A nanobody against a Dermabacteraceae ImmA/IrrE family metallo-endopeptidase

Target, an ImmA/IrrE family metallo-endopeptidase or one domain of it: MECPLPLRTSGRRRRTHHPMTTTSLPDTWTGPTTNQLIDSATDAGLIVCWISPRHPRQAAYAHAGGIIWLRRDLTDAEARSLLAHELGHCYYGDDGPQPPDIEARAWRWAARLLITDGAYAMAERQVGPSVPGLAEHLHVTSEAVAAYQSILRRVA

Starting nanobody, numbered sequentially along the chain: QVQLVESGGGLVQAGGSLRLSCAASGRTRDINRMGWFRQAPGKERDIVAAIYLFVGSTYYADSVKGRFTISRDNAKNTVYLQMNSLKPEDTAVYYCNAQYLDIEVADQYQSWGQGTQVTVSS

Structure prediction before any mutation:
Amino acid sequence: MECPLPLRTSGRRRRTHHPMTTTSLPDTWTGPTTNQLIDSATDAGLIVCWISPRHPRQAAYAHAGGIIWLRRDLTDAEARSLLAHELGHCYYGDDGPQPPDIEARAWRWAARLLITDGAYAMAERQVGPSVPGLAEHLHVTSEAVAAYQSILRRVA
Amino acid sequence: QVQLVESGGGLVQAGGSLRLSCAASGRTRDINRMGWFRQAPGKERDIVAAIYLFVGSTYYADSVKGRFTISRDNAKNTVYLQMNSLKPEDTAVYYCNAQYLDIEVADQYQSWGQGTQVTVSS
Repeated sequence: MECPLPLRTSGRRRRTHHPMTTTSLPDTWTGPTTNQLIDSATDAGLIVCWISPRHPRQAAYAHAGGIIWLRRDLTDAEARSLLAHELGHCYYGDDGPQPPDIEARAWRWAARLLITDGAYAMAERQVGPSVPGLAEHLHVTSEAVAAYQSILRRVA
Repeated sequence: QVQLVESGGGLVQAGGSLRLSCAASGRTRDINRMGWFRQAPGKERDIVAAIYLFVGSTYYADSVKGRFTISRDNAKNTVYLQMNSLKPEDTAVYYCNAQYLDIEVADQYQSWGQGTQVTVSS
């Protein structure tokens, strides 16, 4: 079963200013917002459910039903990062609890969506390469930053 | 794999317009960003414009802001670059680029088109 990630835009243009490089798409925006991710998931036929703060897991994805669960006590940075992570599981067709390497794959997918090269470069210049500082600056979780850094090592 | 086919290049006088097209085929759901780059002889390949397909955000190099517009047609998997008020400095080979979300396939994090020549005469 193929994940129904949408390519949904209305042709709306939004201008961003960022530094140029010769081989990448530099920009300074922070990637999709939580609401943009929810709208895209919903338009693709996925169900996004907010659940009790007492639930032991912060987020989960059920592939068979196309359901993403998020705890309603998440910060905005947590919600956007975990939602992108569960969309990564949707992309790969992962179902149920996953081993660490499959979790890492989903985080790499999420990091690619959430963190642009330009925003990362600017953040790293301002606060250094430490994961917690970058996570705060980029408005994502530490897992997203760590995954982004692992991608840099892989493609460098 | 995604295959990218550019079209719409050519010779035009300064002040004129051209519209470039880039048709994507294959595994197009994997594409995160599409963009246009250009390369003049003896120079590095520079970004011109980009569009993030998931949310529709766009980017433009300062040298083309207000003159060029990137847009897309999801039904045709095609991205367009409308180039207005062309200048001789815009002369270059223009390349379409698609960058993927999924990088787990070795050596396949982006694809390039073969390029289309744009020549702006004074």

All structures and binding effects described here were predicted, not measured.

The mutant carrying G56S+Y100N was predicted to underperform its parent, the starting nanobody, in binding the target. In the parent, G56 of CDR2 had no steady contact, and Y100 of CDR3 hydrogen-bonded through its backbone to target R112. The mutant could not be placed reliably. Neither replacement removed a known side-chain contact, so a change in loop shape was one possible cause.

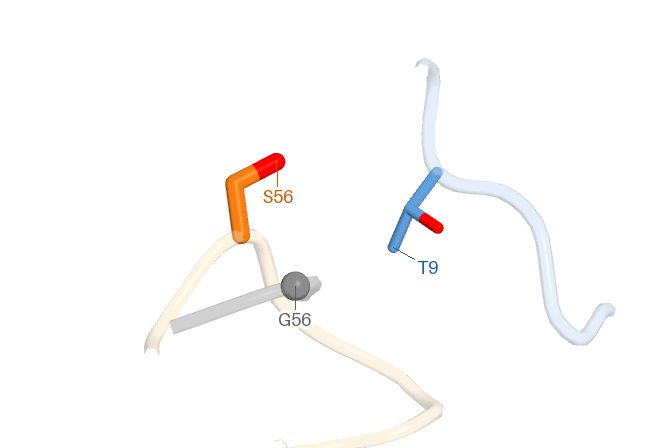
G56S overlaid on the parent's pose near target T9, with the old side chain gray, the new one orange and target residues blue. These views use one predicted model apiece and draw its polar contacts as dashes; a bond that most other predictions lack is treated as absent in the text.

L53D+F54N was predicted to destabilize the complex greatly. In CDR2, L53 had only grazed target L7 and R8, but F54 had rested against target L37, S40 and L113. No dependable binding arrangement emerged. Two polar side chains were probably a poor substitute beside this leucine-rich surface, and the parent was kept.

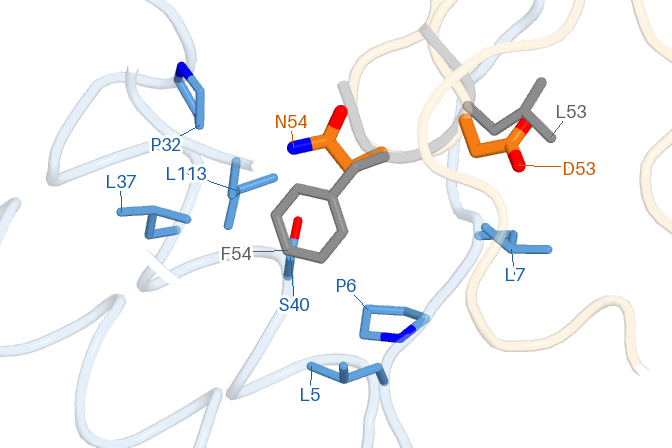
L53D+F54N overlaid on the parent's pose, with target L7, L37, S40 and L113.

With Y52K+I103V, predicted binding was far looser than the parent's. Y52 of CDR2 had lain against target W29 and T116, and I103 of CDR3 against target I151. The mutant's position on the target was uncertain. A flexible, charged lysine may have been unable to replace a ring next to tryptophan, although the shorter valine could also have contributed.

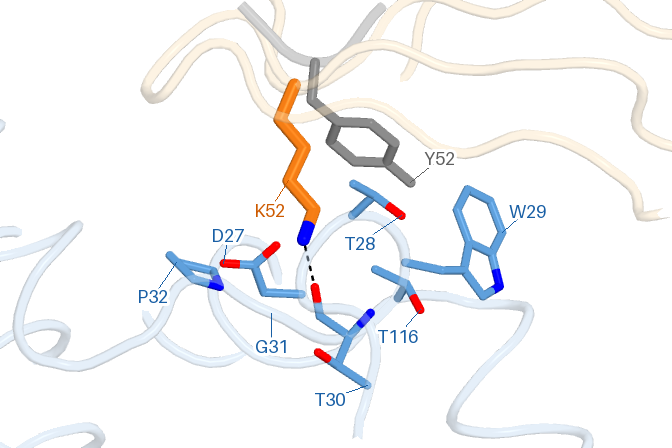
Y52K with target D27, W29 and T116.

R29L+L101F was a large predicted improvement and became the parent. The nanobody shifted, and position 29 in CDR1 traded target Y91 for P6. In CDR3, L101 had touched target W109, R112 and L113, whereas F101 touched W109 and L113, where an aromatic ring plausibly fitted better. Elsewhere, binder Y109 gained a hydrogen bond to target D117 and binder V105 reached target R8. Binder D102 lost contact with target Y91, and binder R27 came near the like charge of R8. Neither replacement could be credited alone.

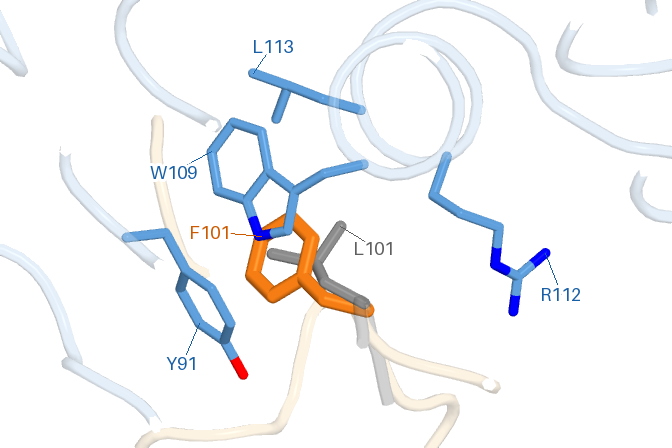
L101F with target Y91, W109, R112 and L113.

The L29R+Y52R mutant fell far short of the new parent in predicted binding. L29 had contacted target P6, while Y52 had hydrogen-bonded to target D27 and nestled against D27, W29 and T116. The modelling found no convincing placement. The starting design had accommodated R29, so suspicion fell on exchanging the tyrosine ring for another long, positive side chain.

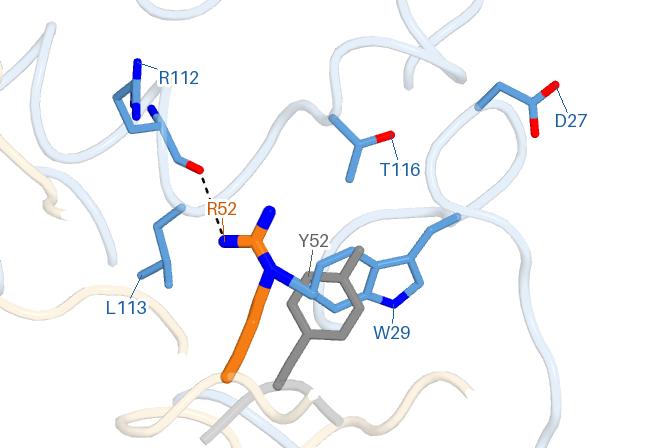
Y52R with target D27, W29 and T116.

Y100F+E104G was predicted to stabilize the complex and was carried forward. F100 kept the backbone hydrogen bond to target R112, which needed no tyrosine hydroxyl. E104 in CDR3 had touched target R105 and formed salt bridges with R108 and R154. G104 gave these up but hydrogen-bonded to R154 through its backbone, while binder D107 gained a salt bridge to the same arginine and binder V105 left target R8. Glycine may have let the loop rearrange so that another acid served R154.

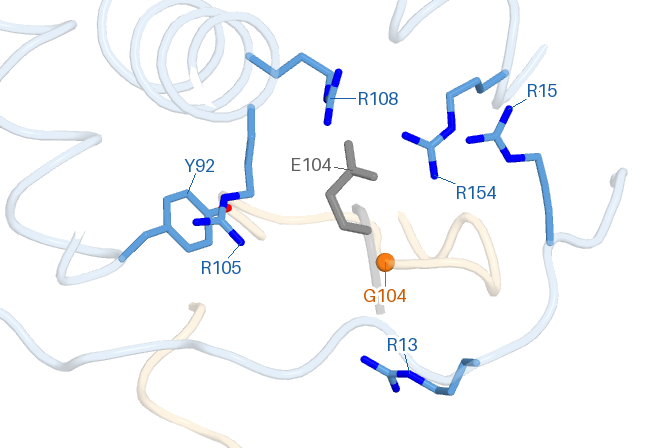
E104G with target R105, R108 and R154.

For R33T+I103V, the prediction was much weaker binding than the parent's. R33 in CDR1 had formed a salt bridge with target D27, whereas T33 touched W29. Binder position 103 moved from target R154 to I151. The nanobody shifted, and its Y52 lost D27 and T116 in exchange for target G31 and P32. Losing both the salt bridge and the hydrogen bond to D27 was a likely cost.

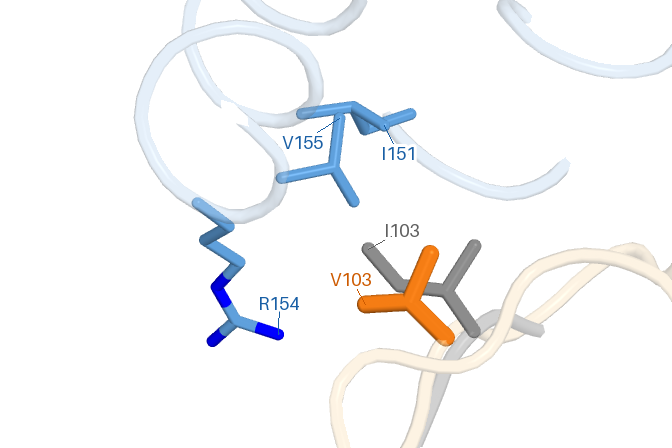
I103V with target I151, R154 and V155.

Q99D+F101L was a predicted regression from the parent, with a shifted pose. Q99 in CDR3 had hydrogen-bonded to target D117. D99 formed a salt bridge with target R112 but also brought its negative charge close to D117, which may have offset the gain. L101 touched target W109, L113 and additionally R112, though with a smaller, non-aromatic side chain.

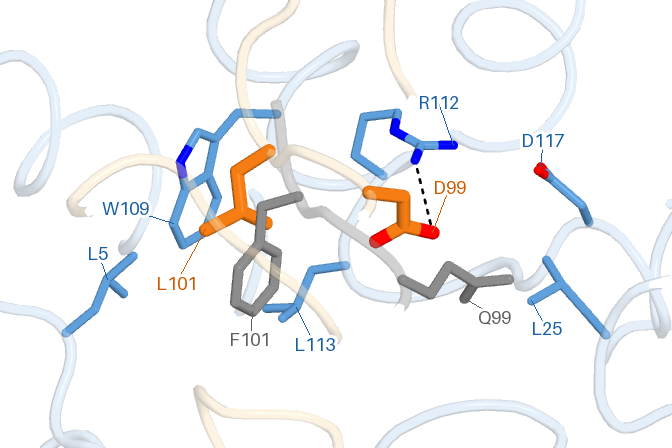
Q99D+F101L with target W109, R112, L113 and D117.

Carrying R33T+F101L, the nanobody was predicted to bind far less well than the parent. The replacements removed the arginine that paired with target D27 and the ring that lay against target W109 and L113. No trustworthy pose was obtained, so new contacts could not be read. Both R33T mutants had now fared badly, consistent with a need for that salt bridge.

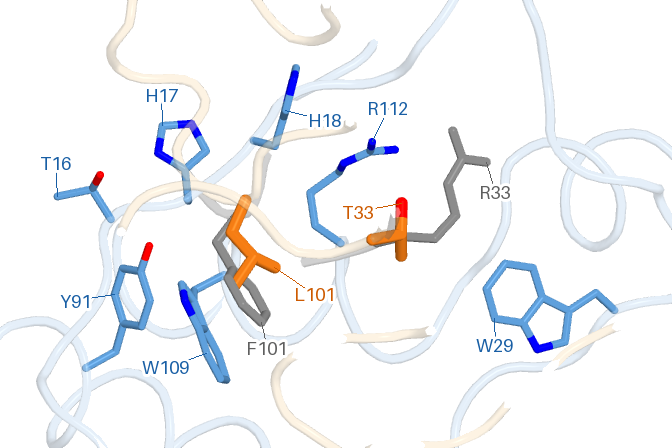
R33T+F101L with target W29, Y91, W109 and R112.

G56N+F101L strongly destabilized the modelled complex. Binder G56 had made no steady contact, and N56 merely brushed target P19, while L101 again met target W109, R112 and L113. The nanobody shifted and lost hydrogen bonds from its D30 to target Y91, its N32 to the target R112 backbone, and its Y52 to target D27. Glycine may have been supporting the CDR2 turn, but its effect could not be separated from that of F101L.

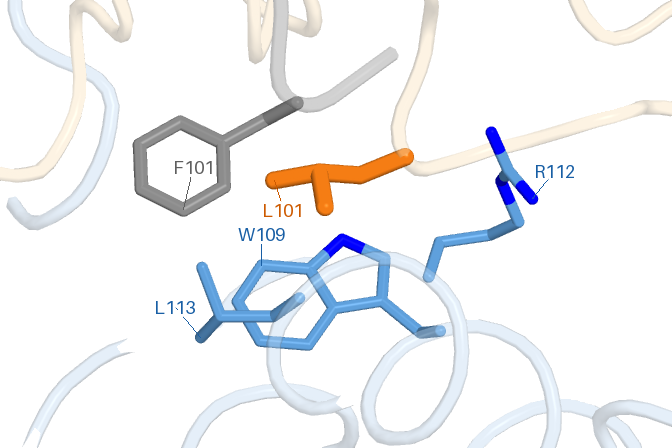
F101L with target W109, R112 and L113.

The V55F+F101L mutant was expected to bind far more loosely than the parent. V55 in CDR2 had fitted among target W29, P32 and Q36, and F101 against W109 and L113. The mutant had no well-defined position on the target. Phenylalanine may have been too bulky for the valine's niche, compounding any cost of losing the ring at 101.

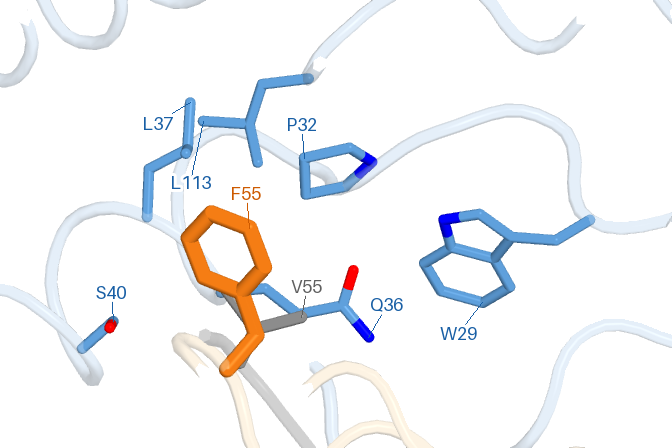
V55F with target W29, P32 and Q36.

L29R+I103G improved on the parent in the predictions and took its place. The restored R29 touched target P6, as leucine had. I103 had leaned on target R154, whereas G103 had no steady contact. The backbone hydrogen bonds of binder F100 and G104 disappeared, as did the bond from binder Y109 to target D117. The contacts did not explain the gain, although adjacent glycines may have relieved strain in CDR3. The result also suggested that L29R and I103V had not been the main problems in earlier mutants.

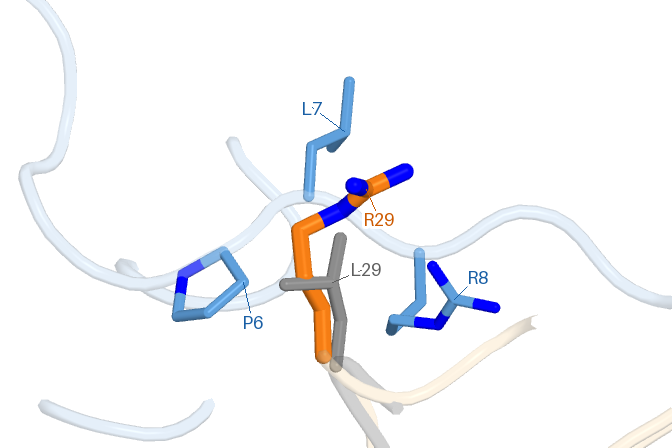
L29R with target P6, L7 and R8.

With Y52F+F101R, the nanobody greatly underperformed the parent in predicted binding and adopted a different pose. Lacking the hydroxyl, F52 lost the hydrogen bond to target D27, and it touched W29 and L113 instead of D27, W29 and T116. R101 kept contact with target W109 and R112, left L113, and hydrogen-bonded to Y91 and, through its backbone, to R112. These polar bonds apparently did not make up for the lost anchoring, and a positive charge beside R112 may have added a penalty.

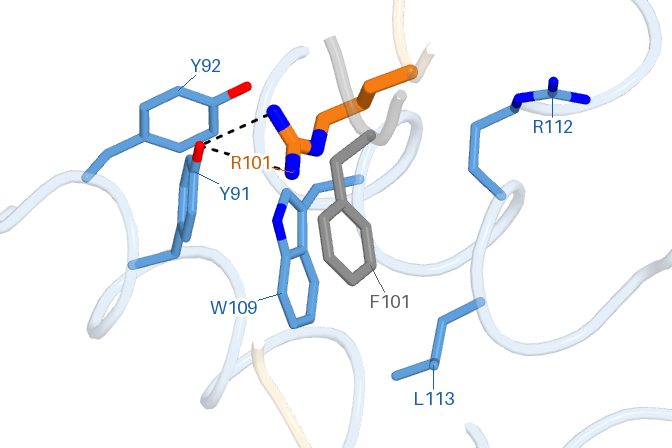
F101R with target Y91, W109, R112 and L113.

Y59D+F101L was predicted to leave the complex much less stable. Y59 in CDR2 had covered target D27, T28 and W29 and hydrogen-bonded to T28, whereas D59 touched only W29. L101 met target Y91 and W109 but not R112 or L113. As the nanobody shifted, its I47 and A50 reached target W29, but its Q1, R29 and D30 lost their links to target R12, P6 and Y91, respectively. A short acid was probably ill suited to a stretch that already held D27.

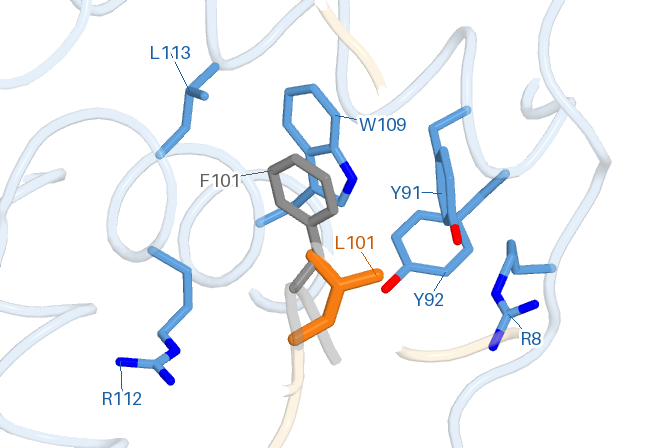
F101L with target Y91, W109, R112 and L113.

A50Q+F54L gave looser predicted binding than the parent. A50 in CDR2 had scarcely reached target D27, and Q50 contacted W29. F54 had sat among target L5, L37, S40, L87 and L113. L54 kept the backbone hydrogen bond to S40, but its side chain met only L113, suggesting that leucine underfilled the pocket. In the shifted pose, binder R29 moved from target P6 to Y91, and binder Q1 and I47 lost target R12 and D27, respectively.

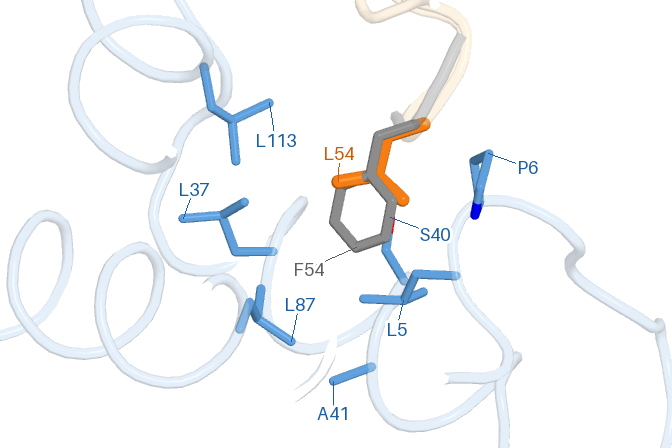
F54L with target L5, L37, S40, L87 and L113.

The best design overall was the L29R+I103G mutant, which was predicted to bind far better than the start through a confidently modelled interface. With position 29 back to arginine, its net replacements were Y100F+L101F+I103G+E104G, all in CDR3.

Final nanobody: QVQLVESGGGLVQAGGSLRLSCAASGRTRDINRMGWFRQAPGKERDIVAAIYLFVGSTYYADSVKGRFTISRDNAKNTVYLQMNSLKPEDTAVYYCNAQFFDGGVADQYQSWGQGTQVTVSS

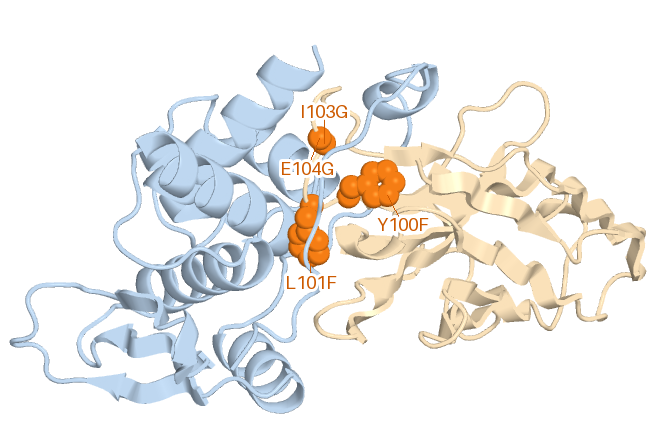
The final complex, with the target pale blue, the nanobody pale orange and the side chains that differ from the start as orange spheres.

Because replacements always came in pairs, each positional preference was an inference. The predictions favored phenylalanine at binder 54, filling the target's leucine-rich pocket, and at binder 101, against target W109, R112 and L113. Along target D27 to W29, they favored tyrosines at binder 52 and 59, each supplying a ring and a hydrogen bond, with arginine retained at 33. They also favored a compact valine at 55, glycine at 56, neutral glutamine at 99, and glycines at 103 and 104, with binder D107 pairing with target R154. Position 29 accepted leucine or arginine. The changes to avoid, on these predictions, were charged or smaller substitutes for the aromatic anchors, extra bulk at 55 or 56, and acids close to target D27 or D117.